Researcher: The target is a cupin type-2 domain-containing protein, and the binder is an antibody Fv, with each chain numbered straight through from its first residue.
Target sequence: MQEVPQAASETVEVVDGVHLTQLAAGEAMSVQHFHIEPSAVVPEHSHPHEQVGYVITGTLTFEVDGEEFVVGPGDSYVVPGDEPHGAENRRDDPVSGIDVFSPPRTDPDWLD
Starting template, heavy-chain then light-chain: VH: EVQLVESGGGLVQPGGSLRLSCAASGFKLEIYYMHWVRQAPGKGLEWVASIGVFDRSISYADSVKGRFTISADTSKNTAYLQMNSLRAEDTAVYYCARHGNGAFLYWGQGTLVTVSS VL: DIQMTQSPSSLSASVGDRVTITCRASQSIDNWLAWYQQKPGKAPKLLIYSADTLESGVPSRFSGSRSGTDFTLTISSLQPEDFATYYCQQLWSDSYTFGQGTKVEIK

Predicted structure:
Amino acid sequence: MQEVPQAASETVEVVDGVHLTQLAAGEAMSVQHFHIEPSAVVPEHSHPHEQVGYVITGTLTFEVDGEEFVVGPGDSYVVPGDEPHGAENRRDDPVSGIDVFSPPRTDPDWLD
Amino acid sequence: EVQLVESGGGLVQPGGSLRLSCAASGFKLEIYYMHWVRQAPGKGLEWVASIGVFDRSISYADSVKGRFTISADTSKNTAYLQMNSLRAEDTAVYYCARHGNGAFLYWGQGTLVTVSS
Amino acid sequence: DIQMTQSPSSLSASVGDRVTITCRASQSIDNWLAWYQQKPGKAPKLLIYSADTLESGVPSRFSGSRSGTDFTLTISSLQPEDFATYYCQQLWSDSYTFGQGTKVEIK
Repeated sequence: MQEVPQAASETVEVVDGVHLTQLAAGEAMSVQHFHIEPSAVVPEHSHPHEQVGYVITGTLTFEVDGEEFVVGPGDSYVVPGDEPHGAENRRDDPVSGIDVFSPPRTDPDWLD
Repeated sequence: EVQLVESGGGLVQPGGSLRLSCAASGFKLEIYYMHWVRQAPGKGLEWVASIGVFDRSISYADSVKGRFTISADTSKNTAYLQMNSLRAEDTAVYYCARHGNGAFLYWGQGTLVTVSS
Repeated sequence: DIQMTQSPSSLSASVGDRVTITCRASQSIDNWLAWYQQKPGKAPKLLIYSADTLESGVPSRFSGSRSGTDFTLTISSLQPEDFATYYCQQLWSDSYTFGQGTKVEIK
């Protein structure tokens, strides 16, 4: 067993108002914390990894292929690998949560 | 229509440098992972490098680490492979490819790099 | 890195033959495997992704299967346009390793 405290992990602002923290990673999956400020936008992007997420606080609006999906606290979501998606915090309070990836994401360039 | 066009190949002496370009059209480069794959004459496919622009994900094959640099210019919708300290074994056709459907979905037609004295 | 061991390295077959090509991964890659076809002087073309899913426009005579870390590409009835080199590729790790290829030739 290996614990990875968020306080001991580096948080990077990848775009304005979007803060990502790499947390634990195993052989099959990794977990990343996100904090998204009010009105911040995660631009449309894709990645090979399957992404399963969970919202802890706030409300996150996804846009996928012209459709919107609203995810609130306690709700979860799955983004298949290679599916282009964007997200936005349209509310006045921050949104936070976690994303789990498989295969694991252990060496993003911004960690080097 | 998705298209990928490689350029910048040519003849270079060992120890020299080249920069390859992959001009993309029909999609925004920053949305998809992009890859470079090479094929030496009469040999199989070898993955070289990958970039995910948005998440700043970059990876390299061990055979090229420290010598090659992958990059992208989203304003030109173009990916690059800077190749330094070239060796004879780097002689190959270099393809760029776009990720999609859990694979390397779209490929360019390649550009030839020859490293010879 | 994950090694992909592809066999055979070459084979000779006649039109109408059933052709089977195998790849073995050095570790579990789940279903993160693709198959490509390449003809001389051309870029590779995606045939199968996720181990067994046909890419759009690929003839139904092509199929893929998985058993643990062993993967199989099958051409049920070989056609003249199928004489090419075939590659498997793992996409589990960010090293994206290819097998060494299988050249399918006319008998």
The structures and the binding effects discussed here are all calculated; none has been measured. The first variant carries the heavy-chain mutation I31L, in CDR-H1. How does it fare?

Modeller: It is predicted to impair binding strongly, so the template stays as it is. In the template, heavy-chain I31 packs against E44, H45 and P84 of the target, and its backbone hydrogen-bonds with target S46. With L31 the model settles on no reliable arrangement, so there are no new contacts to read. Leucine is as greasy as isoleucine and the same size, so the side chain's shape may be what matters.

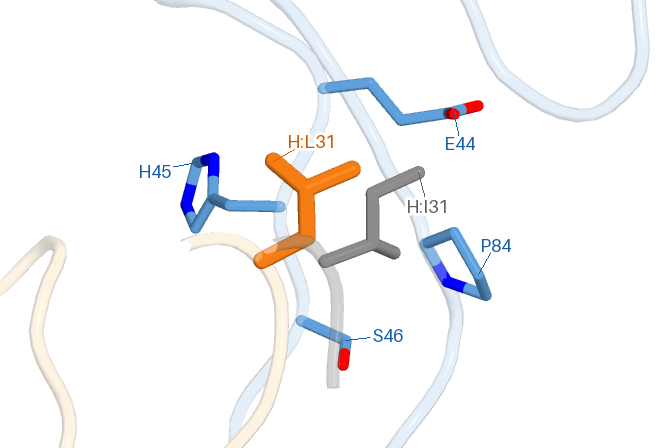
Heavy-chain I31L, old side chain gray and new one orange, with target residues E44, H45, S46 and P84 in blue. Each close-up shows one of several predicted models, with close polar atoms joined by dashes; the discussion ignores those that don't recur across predictions.

Researcher: Next is the light-chain mutation W32I, in CDR-L1, which swaps a large aromatic for a smaller aliphatic residue.

Modeller: Binding is predicted to stay about the same, and the template is kept. Light-chain W32 lies against target P48 and P103, while I32 keeps only P103. The lost contact with P48 seems to cost little, perhaps because isoleucine is still hydrophobic enough to sit against a proline.

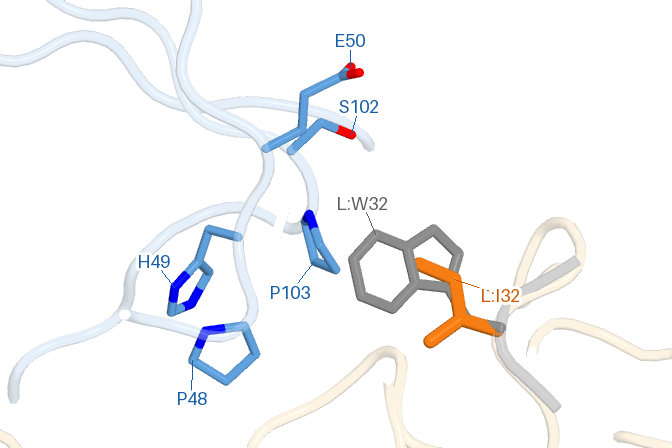
Light-chain W32I, with target residues P48, H49, E50, S102 and P103.

Researcher: Now a double variant: heavy-chain Y33S in CDR-H1 with light-chain W92F in CDR-L3.

Modeller: Together they are predicted to impair binding strongly, and neither is carried forward. Heavy-chain Y33 packs on target H47 and P48, and light-chain W92 covers A28, P103 and P104. The variant gives no dependable pose, so the replacements' contacts are unknown. Serine offers far less surface than tyrosine, whereas phenylalanine at least remains aromatic, but the pair can't tell us which mutation does the harm.

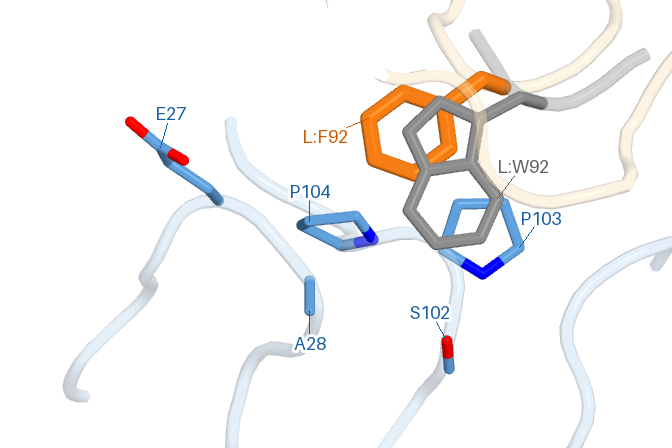
Light-chain W92F, with target residues E27, A28, S102, P103 and P104.

Researcher: Another pair: heavy-chain G100S in CDR-H3 and light-chain L91W in CDR-L3.

Modeller: This variant, too, is predicted to impair binding strongly, so the template is unchanged. Neither original residue does much at the interface: heavy-chain G100 just grazes target D82, and light-chain L91 just grazes P103. The model can't place the variant with confidence, and so few starting contacts don't explain so large a loss. Which mutation is responsible remains open.

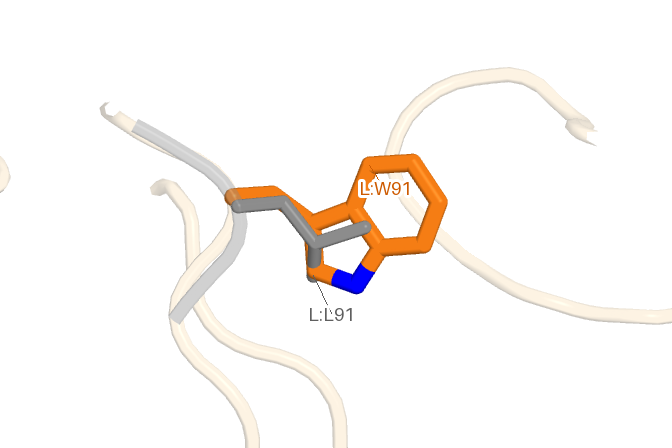
Light-chain L91W, the variant laid onto the earlier design's pose, with no target residue close enough to be drawn.

Researcher: Back to heavy-chain position 31, this time with I31Y.

Modeller: It is predicted to impair binding, and the template stands. Y31 still touches target E44 and H45 and adds P43, but it gives up P84; one backbone hydrogen bond with S46 survives. Elsewhere, heavy-chain Y32 also loses P84, and heavy-chain R56 trades its contacts with V14, including a hydrogen bond to that residue's backbone, for packing on V12. Light-chain W32 gains H49. The bulkier tyrosine probably fits less well here than isoleucine.

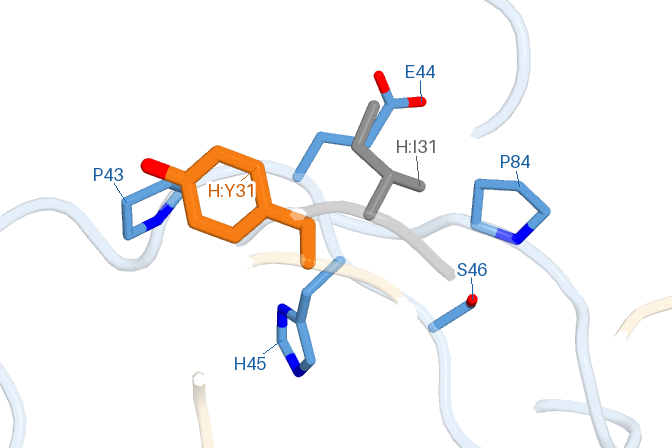
Heavy-chain I31Y, with target residues P43, E44, H45, S46 and P84.

Researcher: What about heavy-chain R56A, in CDR-H2?

Modeller: The mutation is predicted to impair binding strongly, so R56 is retained. In the template, its side chain hydrogen-bonds to the backbone of target V14 and packs on V14 and W110. No trustworthy pose emerges with A56. Alanine is short and uncharged and can't make a side-chain hydrogen bond, which is a likely reason for the loss.

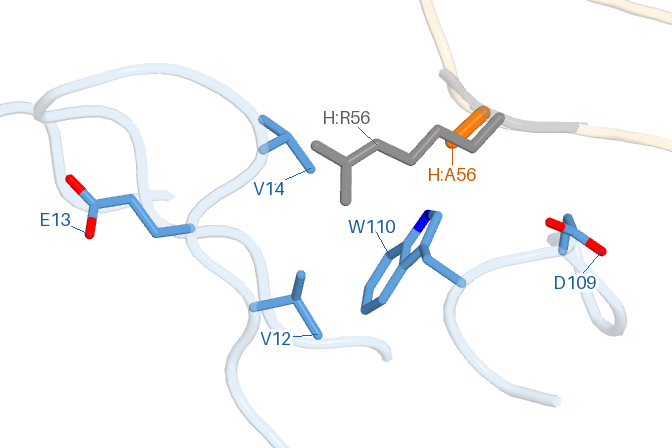
Heavy-chain R56A, the variant laid onto the earlier design's pose, with target residues V12, E13, V14, D109 and W110.

Researcher: Heavy-chain G100S appears again, now without a light-chain partner.

Modeller: Alone, it is still predicted to impair binding strongly, and the template keeps its glycine. That makes G100S sufficient for a large loss, though it says nothing about L91W by itself. G100 only brushes target D82, and S100 has no reliable pose to inspect. Glycine is uniquely flexible, so any side chain here might disturb the loop, but the contacts can't confirm that.

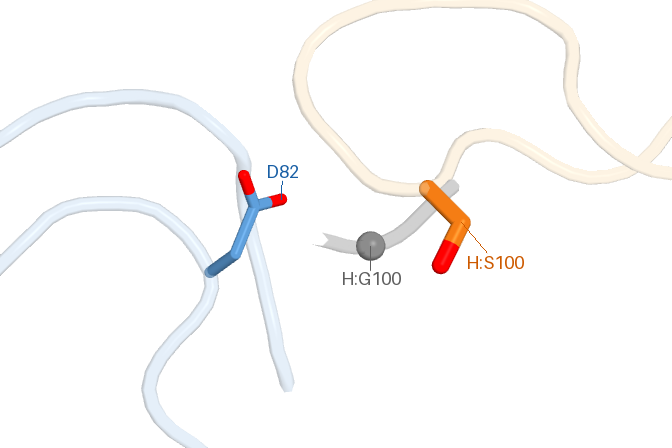
Heavy-chain G100S, with target residue D82.

Researcher: Light-chain position 32 returns with W32Y, one aromatic for another.

Modeller: This variant is predicted to improve binding, and Y32 enters the template. Y32 packs on target P103 but not on P48, which W32 also reached. Heavy-chain F54 gains contact with V15. The direct contacts don't explain the gain, since I32 also kept only P103 and brought no improvement.

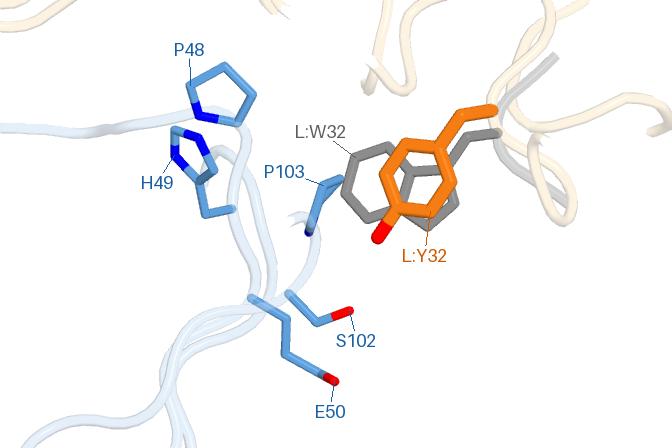
Light-chain W32Y, with target residues P48, H49, E50, S102 and P103.

Researcher: With light-chain Y32 in place, the next mutation is heavy-chain R56Y.

Modeller: It is predicted to impair binding strongly, so R56 stays. Y56 packs on target V14 and W110, and heavy-chain Y33 picks up H49, so there is no shortage of packing. What disappears is the side-chain hydrogen bond from R56 to the backbone of V14. Tyrosine also lacks arginine's positive charge, and together with the alanine result this suggests that packing alone can't replace arginine.

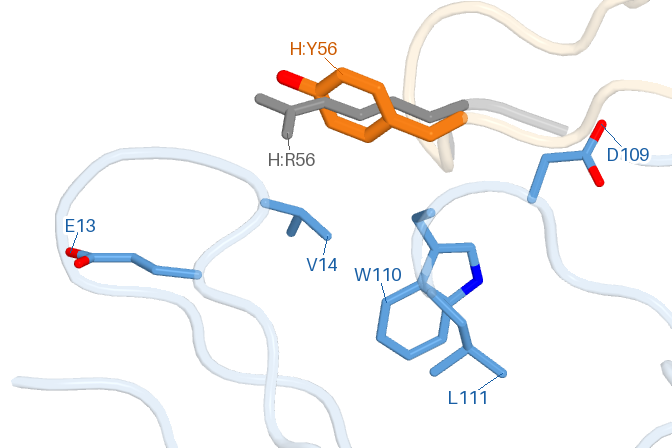
Heavy-chain R56Y, with target residues E13, V14, D109, W110 and L111.

Researcher: Does heavy-chain I31L behave differently in the updated template?

Modeller: No, it is again predicted to impair binding strongly, and I31 remains. The template's I31 still packs on target E44, H45 and P84 and pairs through its backbone with S46, while L31 once more yields no confident arrangement. The light-chain change hasn't made leucine acceptable, which again hints that shape counts here.

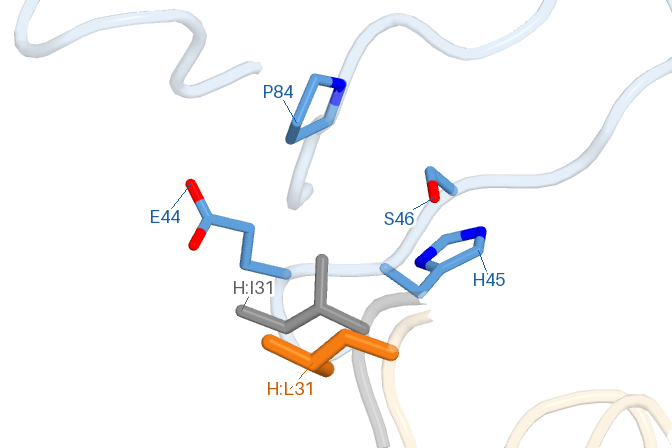
Heavy-chain I31L in the updated template, with target residues E44, H45, S46 and P84.

Researcher: Now heavy-chain F54N in CDR-H2, replacing a large hydrophobic residue with a small polar one.

Modeller: Binding is predicted to improve by a wide margin, and N54 joins the template. F54 packs on target V15, V42, P43 and H45. N54 gives up the two valines but keeps P43 and H45, adds E44, and hydrogen-bonds to the backbone of E44. Neighbouring heavy-chain D55 gains packing on H45 and H47, while heavy-chain Y33 loses a hydrogen bond to R105. Asparagine's polar side chain can form a hydrogen bond that phenylalanine's can't, which plausibly contributes to the gain.

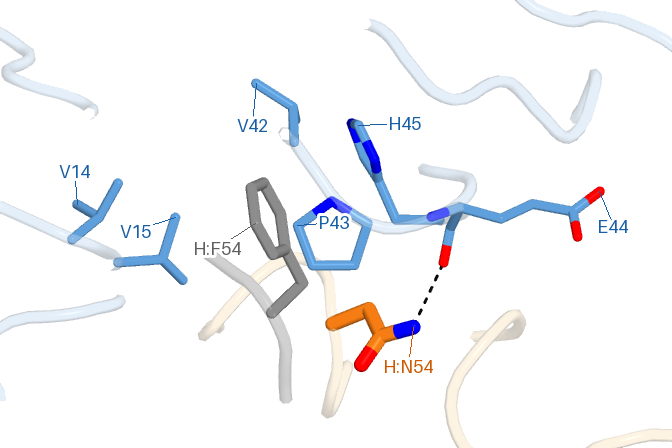
Heavy-chain F54N, with target residues V14, V15, V42, P43, E44 and H45.

Researcher: Three residues beyond N54 in CDR-H2 lies S57. What does heavy-chain S57T do?

Modeller: It is predicted to leave binding about the same, so the template keeps serine. S57 hydrogen-bonds to target R105; T57 loses that bond and makes only marginal contact with R105, D109 and L111. Threonine is a slightly larger residue with the same hydroxyl group, so a modest effect is unsurprising.

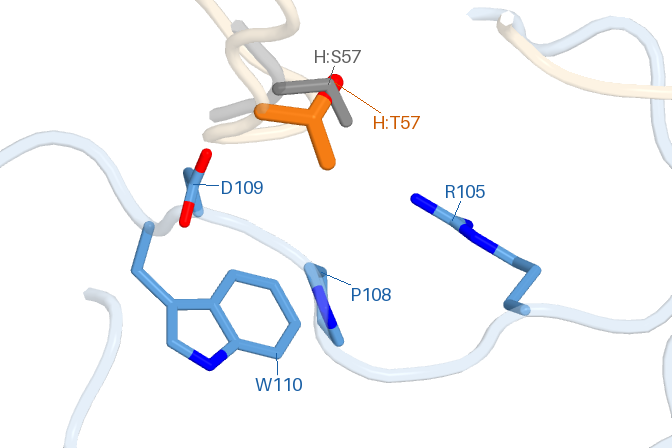
Heavy-chain S57T, with target residues R105, P108, D109 and W110.

Researcher: Heavy-chain I31A trims the side chain at position 31 almost to nothing.

Modeller: The variant is predicted to impair binding, and isoleucine is kept. A31 retains the backbone hydrogen bonds with target S46 and its packing on E44, but loses H45 and P84. The small methyl group probably leaves too little hydrophobic surface, and the surviving backbone bonds don't make up for it.

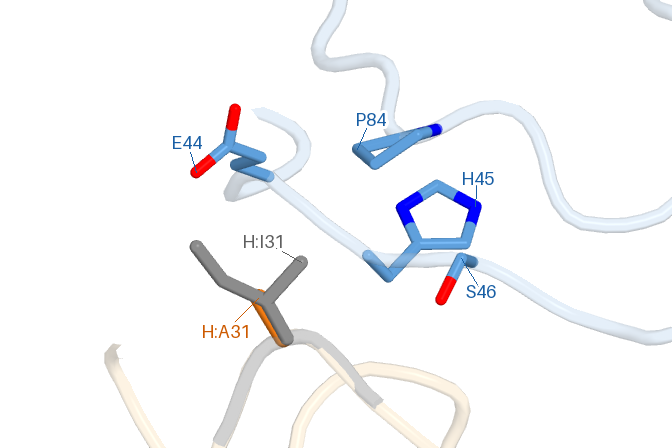
Heavy-chain I31A, with target residues E44, H45, S46 and P84.

Researcher: And the opposite direction in size, heavy-chain I31F?

Modeller: That is predicted to impair binding strongly, so I31 holds its place. F31 ends up with the same contacts as A31: packing on target E44 and backbone hydrogen bonds with S46, without H45 or P84. A large ring seems a poor substitute for isoleucine, though the contacts don't show why phenylalanine fares worse than alanine.

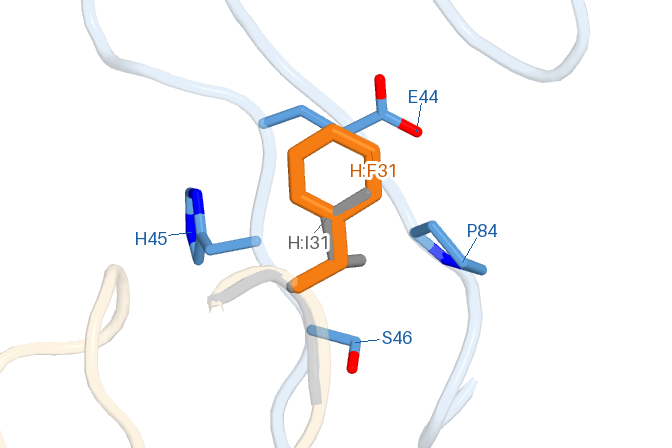
Heavy-chain I31F, with target residues E44, H45, S46 and P84.

Researcher: Heavy-chain A103G is next, near the end of CDR-H3.

Modeller: Binding is predicted to be essentially unaffected, and the template keeps A103. Neither alanine nor glycine has a lasting contact with the target, so removing one methyl group here probably has little to disrupt.

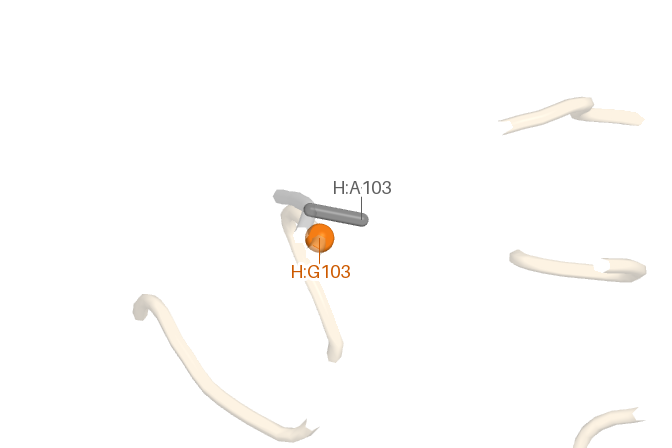
Heavy-chain A103G, with no target residue close enough to be drawn.

Researcher: A pair again: heavy-chain G100P in CDR-H3 with light-chain Y96W in CDR-L3.

Modeller: The combination is predicted to impair binding, and both mutations are dropped. P100 grazes target D82 just as G100 does, and W96 packs on P48 more fully than Y96. The contacts therefore don't account for the loss. Proline's rigidity could be a factor, but the two mutations aren't separated.

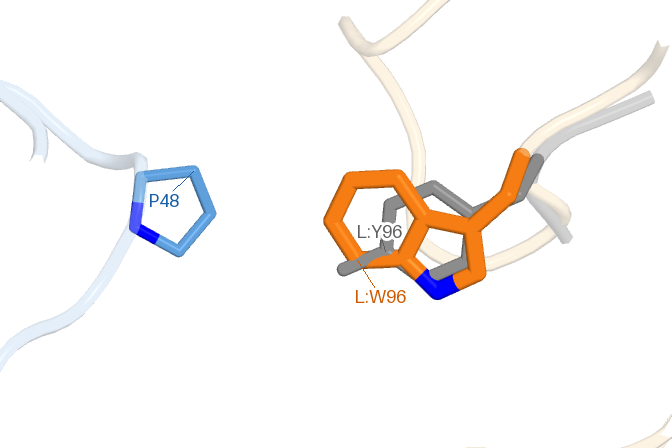
Light-chain Y96W, with target residue P48.

Researcher: The next variant joins heavy-chain S57T to I58Q, both in CDR-H2.

Modeller: Together they are predicted to improve binding, and both enter the template. T57 now packs on target W110 in place of serine's hydrogen bond to R105. I58 barely meets D109, whereas Q58 packs on D109 and L111 and shares a backbone hydrogen bond with D109. Heavy-chain R56 also gains a hydrogen bond to the backbone of D112. S57T alone changed little, so I58Q probably matters, either by itself or alongside T57; it isn't tested alone.

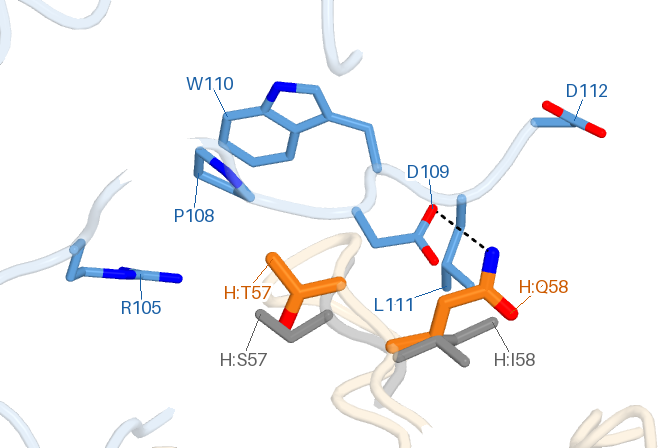
Heavy-chain S57T and I58Q, with target residues R105, P108, D109, W110, L111 and D112.

Researcher: Which design finishes best?

Modeller: The one carrying light-chain W32Y and heavy-chain F54N, S57T and I58Q, which is predicted to bind far better than the starting design.
Final design, heavy-chain then light-chain: VH: EVQLVESGGGLVQPGGSLRLSCAASGFKLEIYYMHWVRQAPGKGLEWVASIGVNDRTQSYADSVKGRFTISADTSKNTAYLQMNSLRAEDTAVYYCARHGNGAFLYWGQGTLVTVSS VL: DIQMTQSPSSLSASVGDRVTITCRASQSIDNYLAWYQQKPGKAPKLLIYSADTLESGVPSRFSGSRSGTDFTLTISSLQPEDFATYYCQQLWSDSYTFGQGTKVEIK

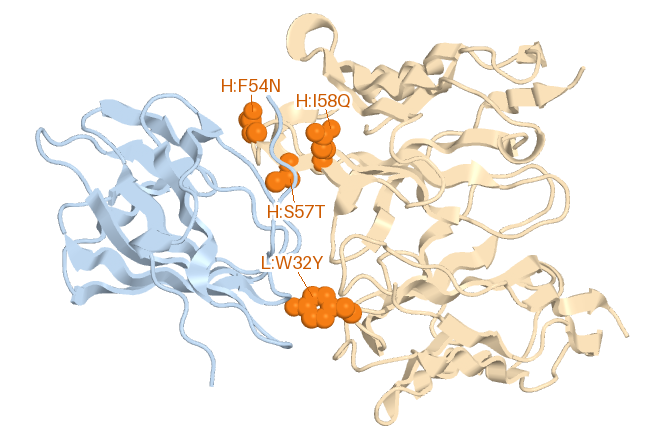
The whole final complex, target pale blue and binder pale orange, with the side chains that differ from the start as orange spheres.

Researcher: So what does this target want from a binder?

Modeller: The predictions favor a heavy-chain-led interface. At position 31 they favor isoleucine, against target E44, H45 and P84; leucine, phenylalanine, tyrosine and alanine all do worse. Position 56 calls for arginine, which reaches the backbone of V14 and packs on W110; neither alanine nor tyrosine replaces it. At position 54, a small polar asparagine suits the P43–H45 stretch better than phenylalanine.

Position 57 accepts serine or threonine, and glutamine at 58 looks useful beside T57, with its separate effect unknown. Heavy-chain D55 is never varied, but its salt bridge with target R105 argues for keeping an acid there.

On the light-chain, tyrosine at 32 is preferred to tryptophan, while isoleucine merely matches tryptophan. W92 covers A28, P103 and P104, and heavy-chain Y33 covers H47 and P48. Keeping both aromatics is the cautious choice, since they are only changed together.

Finally, avoid serine at heavy-chain G100, and treat proline there with suspicion, because it is tested only alongside Y96W. Few contacts at a position don't make it safe to change: A103 tolerates glycine, but G100 does not tolerate serine.